# What Does This Site on an ArsR-Family Regulator Ask of a Binder?

The target is an ArsR family transcriptional regulator from Microbacterium; the sequence shown may be one domain of it. Proteins of this family typically bind DNA and switch genes off.

Target sequence: MSERNGLAIADVQRALGLSSVRVGIIRAAARGPVTAQDLMTELKVSRATLAPHTEALIAAGILVQQKDPTRAGARAGFNRLVWSVNPSVLADHLTVLSQSFSDGE

The binder is a 74-residue helical miniprotein.

Starting binder sequence: SDEIEKMLKIMKMLAKIIEKLREQGGDGYIIRLIYLLLELAEALFEAMFRQANEEEDRARREREERERREREQQ

Structure prediction before any mutation:
Amino acid sequence: MSERNGLAIADVQRALGLSSVRVGIIRAAARGPVTAQDLMTELKVSRATLAPHTEALIAAGILVQQKDPTRAGARAGFNRLVWSVNPSVLADHLTVLSQSFSDGE
Amino acid sequence: SDEIEKMLKIMKMLAKIIEKLREQGGDGYIIRLIYLLLELAEALFEAMFRQANEEEDRARREREERERREREQQ
Repeated sequence: MSERNGLAIADVQRALGLSSVRVGIIRAAARGPVTAQDLMTELKVSRATLAPHTEALIAAGILVQQKDPTRAGARAGFNRLVWSVNPSVLADHLTVLSQSFSDGE
Repeated sequence: SDEIEKMLKIMKMLAKIIEKLREQGGDGYIIRLIYLLLELAEALFEAMFRQANEEEDRARREREERERREREQQ
């Protein structure tokens, strides 16, 4: 009975992951729309390292995937997609996490 | 503004968590957890700030278009 906004603490912990790579993805995408290449360059990681993190964040709704509006075309590839952070979803996850820590007060 | 109140509550809770963890003289995992939580709080600020700027820019463009139409009708 500790669920809020339909989010269980285990799901929140899984989505946030608390790894430096996953948190770095969230931070970069929070500043504005980023491509996979932007993330690989900034975080100094391979595409294979990014994939499980971006997939988890998209599944949680924290990252929003969209077509880059400046690159229209029939052959949109992975590098033509941009990711940004949904602040409402991120806030909901952080609320649940913070409340789980403050319950020991 | 529910989003702002939610953000302030989160920041207050994170500050309490961080202070409690510092007092415990944490090991490497706890110290790393503190820094990751601070990074997430910063990310939330950035995402909310970006969203607010986009809303302001949209509102300004709508006002300018409305003023342009009014001048054309004179």

What chemical problem does the site pose? It is largely greasy, with charges at its edges. Target residues Val23, Ile26, Leu90, Ala91, Leu94 and Phe101 offer nonpolar surface, while Arg27 and Asp92 offer charge. The starting binder meets them with two helices. On helix 1, Lys6 pairs with target Asp92, and Ile10, Met13 and Ile17 lie along Leu94, Ser98 and Phe101. On helix 2, Leu36, Leu40, Ala43, Leu44 and Ala47 cover the greasy center, and Glu39 and Glu42 pair with Arg27.

Nobody has measured binding here: the structures and the effects described all come from a structure prediction model. Each mutant below is compared with the template, meaning the best design so far.

## 1. A47Q/R50G

Claim: the A47Q/R50G mutant and the template bind the target about equally. True or false?

Result: False; the mutant is predicted to bind much worse, so the template stays. Both positions are on helix 2. In the template, Ala47 sits against target Ala30, Val85 and Pro87, and Arg50 lies over Gly32. With both swaps, the model finds no placement it trusts, so no new contacts can be read. Polar Gln beside nonpolar neighbors may hurt, as may losing the Arg side chain; the pair can't be separated.

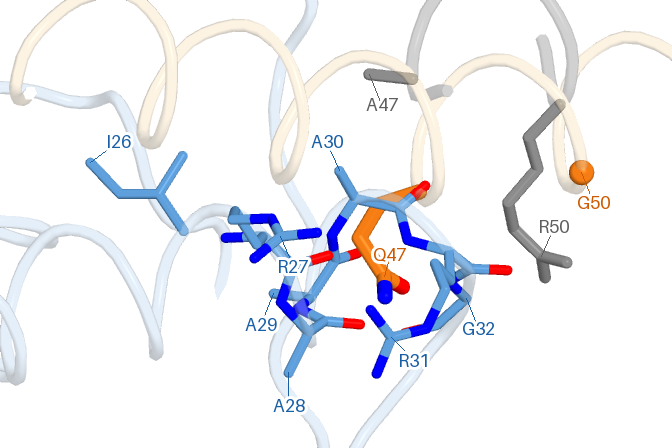
Close-up of A47Q/R50G laid onto the earlier design's pose, with the old side chains gray, the new ones orange, and target residues Ile26 to Gly32 blue. The close-ups each come from a single predicted structure, whose polar contacts are dashed; the description keeps to bonds found in a majority of the models.

## 2. A47I/R50N

Would A47I/R50N be a gain or a loss for binding to the target?

Result: A loss, and a large one by prediction; the template is unchanged. The same two helix 2 positions change, this time to a bulkier nonpolar residue and a shorter polar one. The contacts of Ala47 with Ala30, Val85 and Pro87, and of Arg50 with Gly32, are again replaced by no reliable pose. Ile is as greasy as its surroundings, so polarity at 47 can't be the whole story. Both mutants lose Arg50, but neither tests that loss alone.

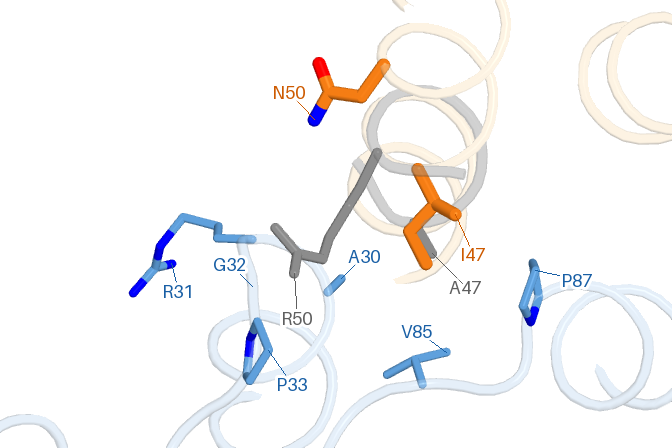
Close-up of A47I/R50N, with target residues Ala30, Arg31, Gly32, Pro33, Val85 and Pro87.

## 3. A43E

May I ask you to tell me whether the A43E mutant binds the target less or more avidly than the template?

Result: Much less avidly, the model predicts, and the template stays. Ala43 is on helix 2, tucked against target Ile26 and Arg27. With Glu there, no dependable pose emerges. Glu could in principle attract Arg27, but it is also larger and charged, which probably suits the space beside nonpolar Ile26 poorly. As the only swap, it carries the whole predicted effect.

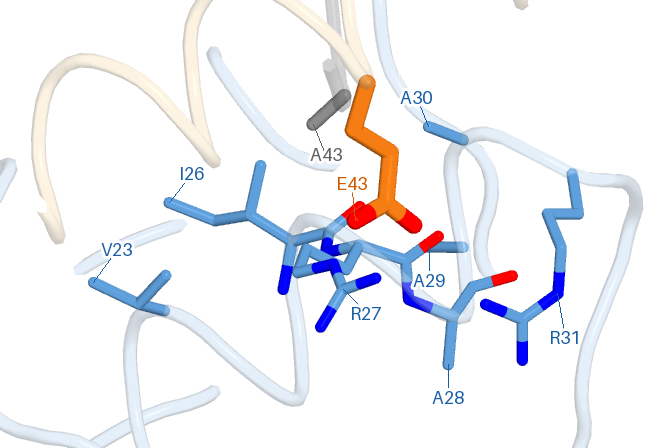
Close-up of A43E laid onto the earlier design's pose, with target residues Val23 and Ile26 to Arg31.

## 4. E3Q/K9R

I'm deciding whether to order the E3Q/K9R mutant of this binder. Does it bind the target better or worse than the template?

Result: Neither; predicted binding is about the same, and the template is kept. Both residues are on helix 1. Glu3 rests on target Ser88, whereas Gln3 only grazes Pro87. Position 9 has no lasting target contact as Lys or as Arg. Leu40 also loses its contact with Leu16. The likely reading is that these helix 1 positions contribute little.

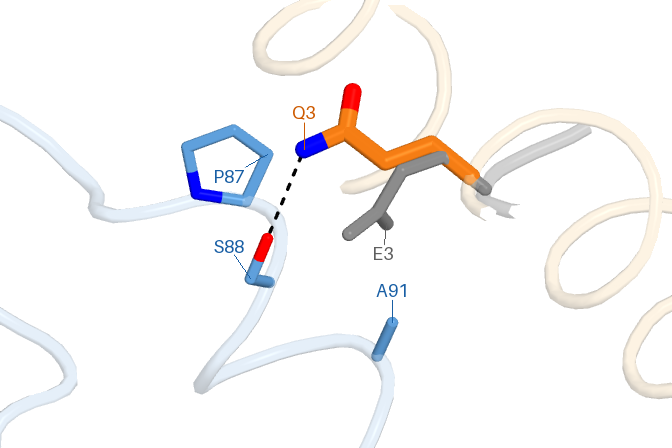
Close-up of the E3Q swap, with target residues Pro87, Ser88 and Ala91.

## 5. L40Y/R50H

True or false: relative to the template, L40Y/R50H would favor binding to the target.

Result: False; it is predicted to disfavor binding strongly, and the template stands. Leu40, on helix 2, is buried among target Leu16, Val23, Ile26 and Leu94, while Arg50 lies over Gly32. The mutant yields no pose worth reading. Tyr is larger than Leu and carries a polar hydroxyl, so it may fit this greasy spot badly, but His50 arrives at the same time and could share the blame.

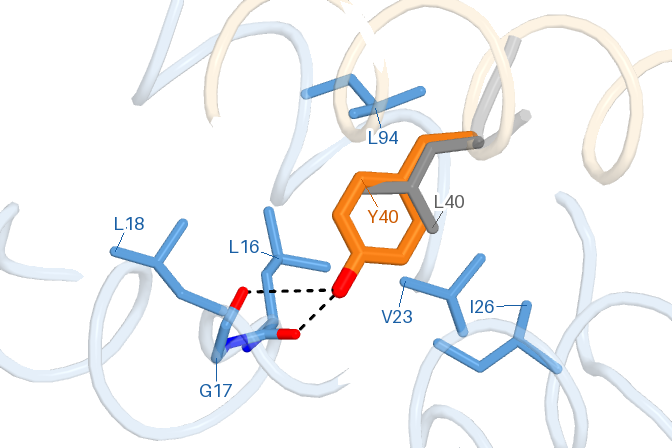
Close-up of the L40Y swap, with target residues Leu16, Gly17, Leu18, Val23, Ile26 and Leu94.

## 6. E39T

How's binding affected by E39T?

Result: Negatively, in the model's estimate; the template remains. Glu39, on helix 2, touches target Val23 and Arg27 and forms a salt bridge with Arg27. Thr is shorter and uncharged, so it can't make that charge pair. No confident placement is predicted, so the new contacts are unknown. Losing both reach and charge is a plausible cause, and no other swap is involved.

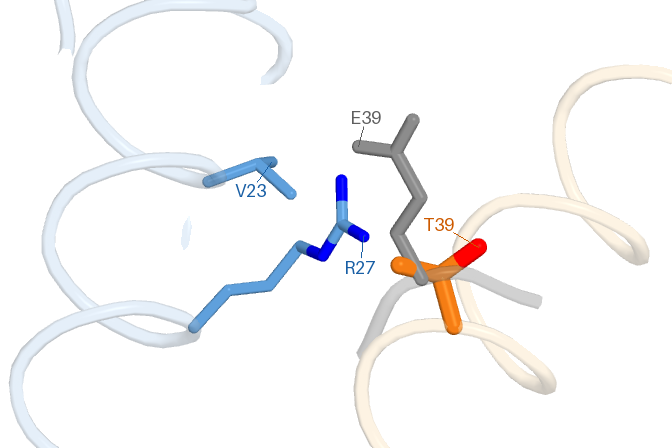
Close-up of E39T, with target residues Val23 and Arg27.

## 7. L14E/L44H

Claim: the L14E/L44H mutant and the template bind the target about equally. True or false?

Result: False; the mutant is predicted to bind far worse, and the template stays. Leu14, on helix 1, has no steady target contact in the template. Leu44, on helix 2, fills a nonpolar pocket formed by target Pro87, Leu90, Ala91 and Leu94. The mutant has no trustworthy pose. Polar His is probably a poor match for that pocket, though the charge added at position 14 may matter too.

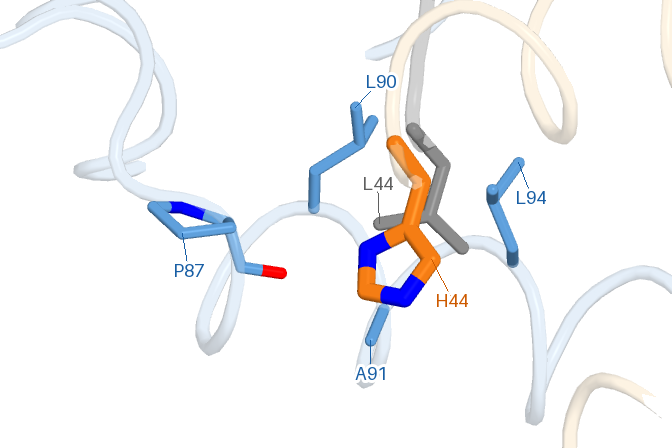
Close-up of the L44H swap, with target residues Pro87, Leu90, Ala91 and Leu94.

## 8. L44K/R50F

Would L44K/R50F be a gain or a loss for binding to the target?

Result: A loss, predicted to be large; the template is retained. Leu44 again gives up its greasy pocket of Pro87, Leu90, Ala91 and Leu94, now for a charged Lys, while Arg50 over Gly32 becomes aromatic Phe. Nothing reliable can be said about the new contacts. A charge among nonpolar side chains is a likely problem, but the swap at 50 leaves the cause shared.

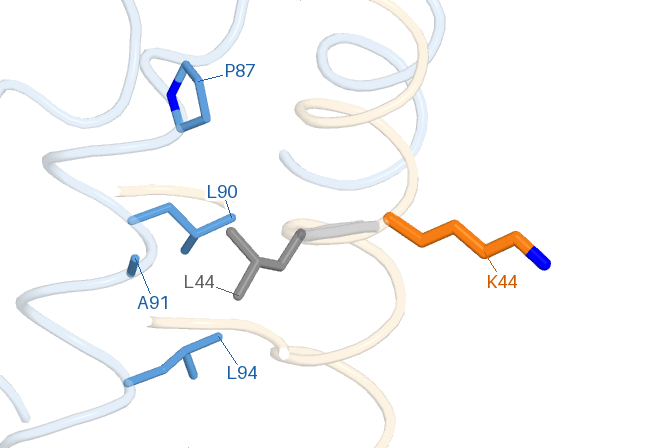
Close-up of the L44K swap laid onto the earlier design's pose, with target residues Pro87, Leu90, Ala91 and Leu94.

## 9. L44A

May I ask you to tell me whether the L44A mutant binds the target less or more avidly than the template?

Result: Less avidly, by prediction, so the template holds. This swap stands alone. Ala is nonpolar like Leu but much smaller, so it probably leaves the pocket of Pro87, Leu90, Ala91 and Leu94 underfilled. The model gives no confident pose to confirm this. Greasiness alone, then, does not seem to be enough at position 44.

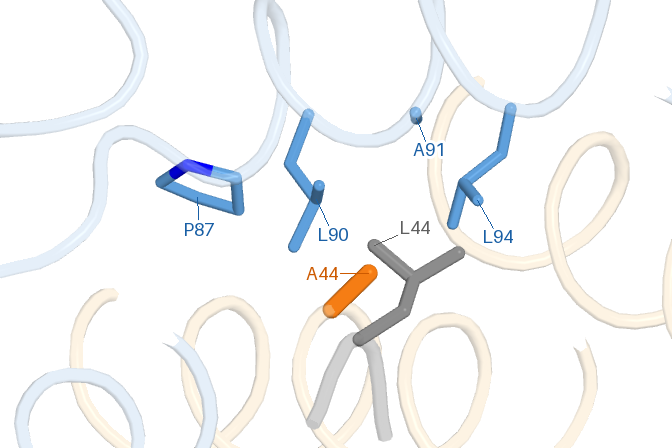
Close-up of L44A, with target residues Pro87, Leu90, Ala91 and Leu94.

## 10. K20P

I'm deciding whether to order the K20P mutant of this binder. Does it bind the target better or worse than the template?

Result: Worse; binding is predicted to drop, and the template stays. Lys20 is late in helix 1 and only skims target Glu105, so little direct contact is at stake. Pro is a well-known helix breaker, and disturbing helix 1 is the likelier explanation. The absence of a dependable pose fits that idea without proving it.

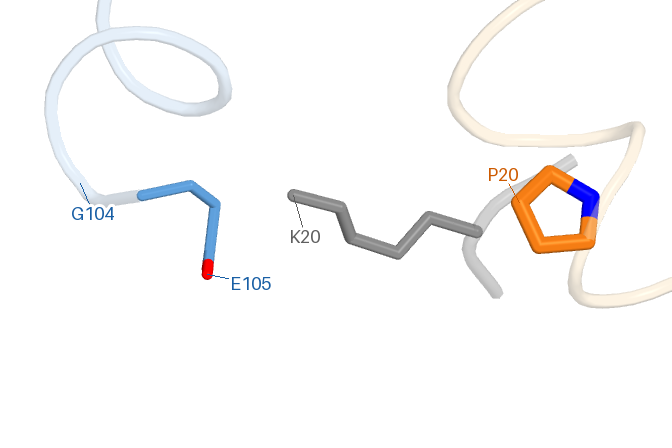
Close-up of K20P, with target residues Gly104 and Glu105.

## 11. K20R/L44V

True or false: relative to the template, K20R/L44V would favor binding to the target.

Result: False; binding is predicted to be about unchanged, and the template is kept. Arg20 on helix 1 gains a salt bridge with target Glu105. On helix 2, Val44 still touches Leu90 and Ala91 but gives up Pro87 and Leu94. Elsewhere, Met13 gains Ser102 and Met48 gains Pro87, while Leu40 loses Leu16 and Ala43 loses Ile26. Gains and losses may cancel out, but the two swaps are not tested apart.

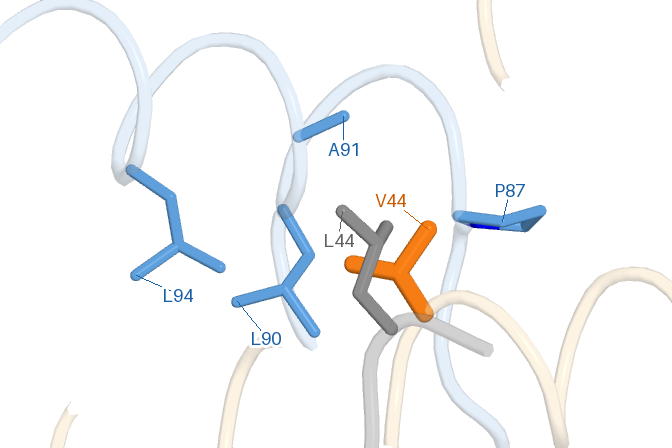
Close-up of the L44V swap, with target residues Pro87, Leu90, Ala91 and Leu94.

## 12. K6R

How's binding affected by K6R?

Result: Positively, the model predicts, and this mutant becomes the new template. Lys6, on helix 1, rests on target Ala91 and pairs with Asp92. Arg6 keeps both interactions and adds closer contact along Asp92. The positive charge is preserved, so the larger Arg side chain may simply cover more of this edge. The one loss recorded is Leu44's contact with Pro87.

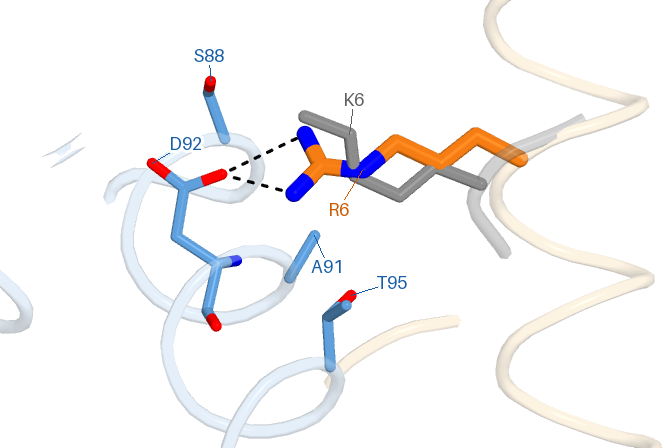
Close-up of K6R, with target residues Ser88, Ala91, Asp92 and Thr95.

## 13. L44K/A47K

Claim: the L44K/A47K mutant and the template bind the target about equally. True or false?

Result: False; the mutant is predicted to bind far worse, and the K6R template stays. Both swaps put positive charge on the greasy face of helix 2. Leu44 was against target Leu90, Ala91 and Leu94, and Ala47 against Ala30, Val85 and Pro87. No reliable pose replaces them. Two charges in nonpolar surroundings are a reasonable explanation, though neither Lys is tested alone.

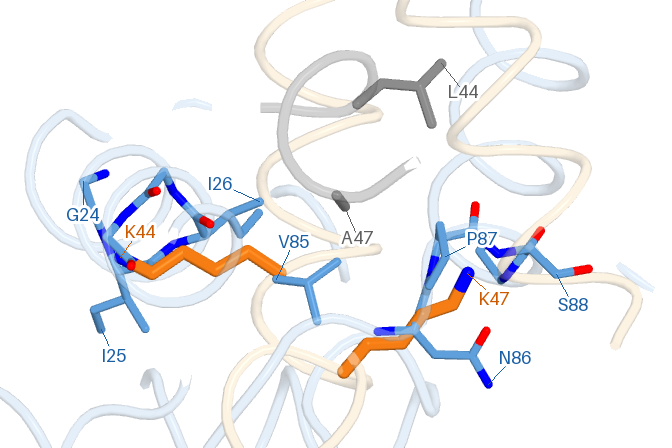
Close-up of L44K/A47K laid onto the earlier design's pose, with target residues Gly24 to Ala28 and Val85 to Val89.

## 14. L37T/A47M

Would L37T/A47M be a gain or a loss for binding to the target?

Result: A gain, predicted to be large; this mutant is the new template. Both swaps are on helix 2. Leu37 had only a faint contact with target Leu97, while Thr37 meets Leu97 and Phe101. Met47 keeps Ala47's partners, Ala30, Val85 and Pro87, and its longer nonpolar side chain may cover them better. On helix 1, Arg6 gains a hydrogen bond with Thr95, Met7 reaches Ala91, and Ile10 moves from Ala91 and Leu94 to Thr95. The credit can't be divided between the swaps.

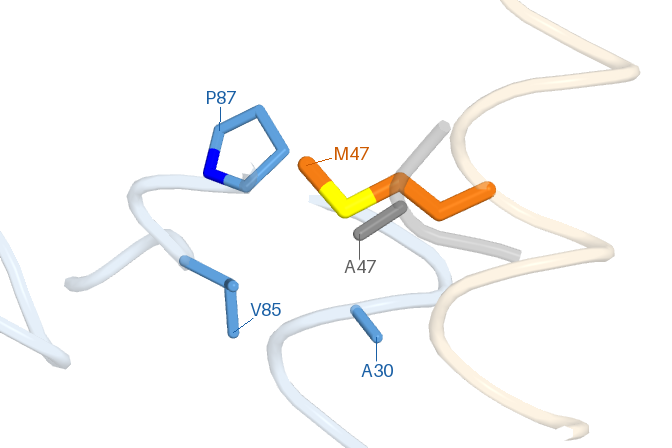
Close-up of the A47M swap, with target residues Ala30, Val85 and Pro87.

## 15. L36V

May I ask you to tell me whether the L36V mutant binds the target less or more avidly than the template?

Result: Less avidly, according to the prediction; the template stays. Leu36, on helix 2, sits against target Leu18 and Val23, and the shorter Val36 hardly reaches either. Leu14 and Leu33 gain Phe101, but Met13 loses Ser102 and Ala43 loses Arg27. The lost reach at position 36 is the likely cause.

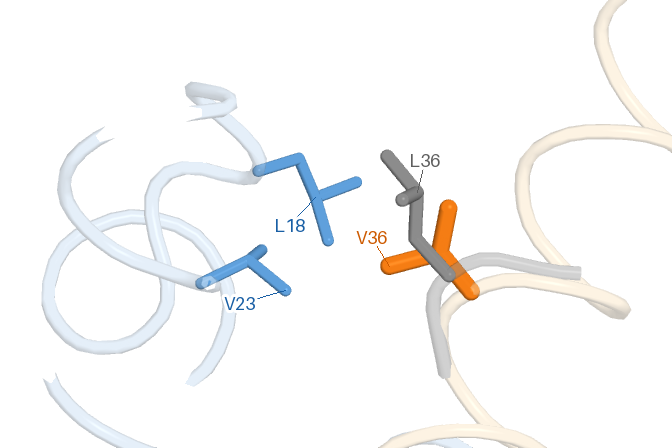
Close-up of L36V, with target residues Leu18 and Val23.

## 16. R6Y/M7I

I'm deciding whether to order the R6Y/M7I mutant of this binder. Does it bind the target better or worse than the template?

Result: Worse; predicted binding drops, and the template is unchanged. Both residues are on helix 1. Tyr6 keeps the hydrogen bond with target Thr95 and rests against it, but loses Ala91 and the salt bridge with Asp92. Ile7 loses Met7's contact with Ala91. Uncharged Tyr can't replace Arg's charge pairing, a probable part of the drop, though Ile7 may contribute.

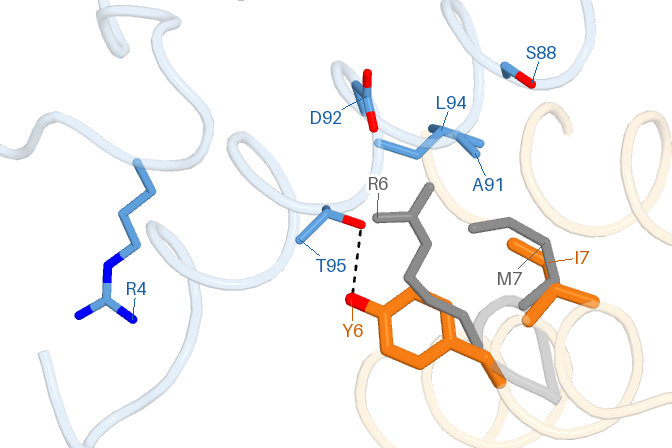
Close-up of R6Y/M7I, with target residues Arg4, Ser88, Ala91, Asp92, Leu94 and Thr95.

## 17. L36R/E39L

True or false: relative to the template, L36R/E39L would favor binding to the target.

Result: True, by prediction, and this mutant becomes the template. On helix 2, Arg36 keeps Leu36's contacts with target Leu18 and Val23, adds Ser20, and its side chain hydrogen-bonds to the backbone of Leu18. Leu39 gives up Glu39's salt bridge with Arg27 and now just brushes that residue. The longer, polar Arg36 plausibly helps, but the swaps came together, so Leu39's share is unknown.

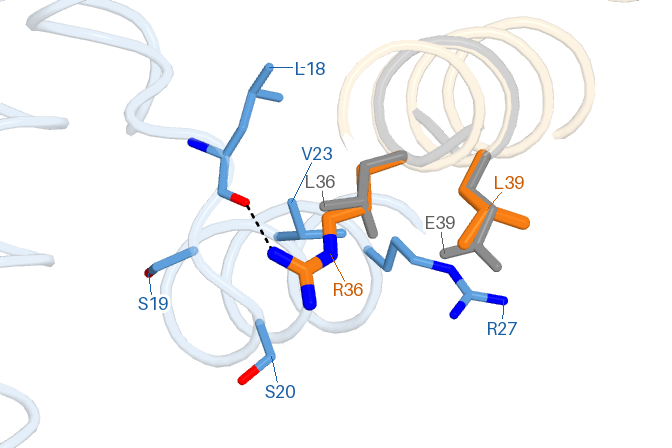
Close-up of L36R/E39L, with target residues Leu18, Ser19, Ser20, Val23 and Arg27.

## 18. L33Y/M48L

How's binding affected by L33Y/M48L?

Result: It isn't, really; the model predicts about equal binding, and the template stays. Both positions are on helix 2. Tyr33 keeps Leu33's contact with target Leu18 and adds Phe101, which Leu14 also gains. Position 48 only skims Pro87 as Met or as Leu. The contacts don't explain why the extra aromatic contact brings no predicted benefit.

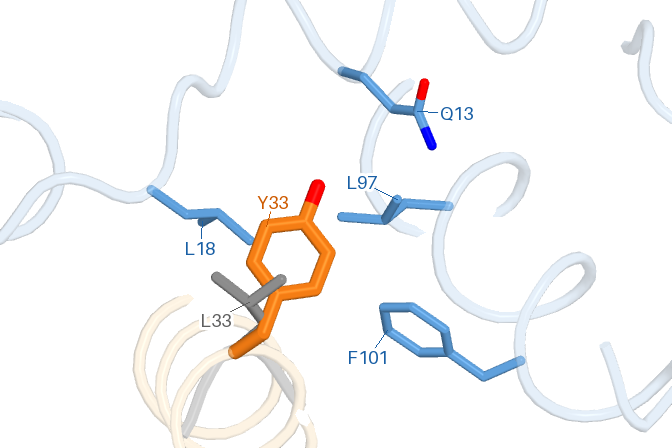
Close-up of the L33Y swap, with target residues Gln13, Leu18, Leu97 and Phe101.

## Which design comes out best?

The best design is the L36R/E39L mutant, which also carries K6R, L37T and A47M. It is predicted to bind far better than the starting binder, with a confidently modelled interface.

Final binder sequence: SDEIERMLKIMKMLAKIIEKLREQGGDGYIIRLIYRTLLLAEALFEMMFRQANEEEDRARREREERERREREQQ

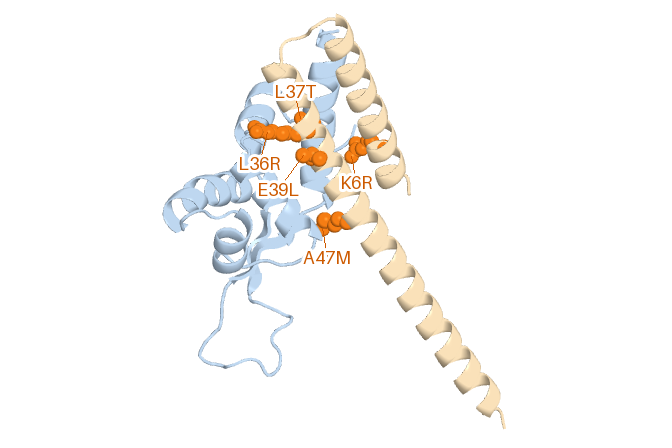
The whole final complex, with the target pale blue, the binder pale orange, and the side chains that differ from the start shown as orange spheres.

## What does this target want from a binder?

Which positions carry the greasy center? Leu40, Leu44 and Met47 on helix 2. At 44 the predictions favor a nonpolar side chain with some bulk: Ala alone is worse, Val is tolerated alongside K20R, and His and Lys fail in combinations. At 47, Met appears in a much better pair, while Gln, Ile and Lys appear in much worse ones; none is tested alone. Leu40 is best left in place, since its only swap, to Tyr, came in a failing pair. Position 43 favors small Ala over Glu.

Which positions serve the edges? At 6, the predictions favor Arg, which pairs with target Asp92. At 36, they favor reach: Val is worse, and Arg does well alongside E39L. At 39, Thr is worse, yet Leu is accepted beside Arg36, so the salt bridge with Arg27 isn't essential in that setting. Arg50 is worth keeping, with some doubt: every mutant that loses it is much worse, but always with a second swap. In the final model its side chain hydrogen-bonds to the backbone of Ala30 and Arg31.

What should be avoided? Charge facing the greasy center, an underfilled pocket at 44, and Pro within helix 1. Positions 3, 9, 33 and 48 look more forgiving, at least for the swaps tried here.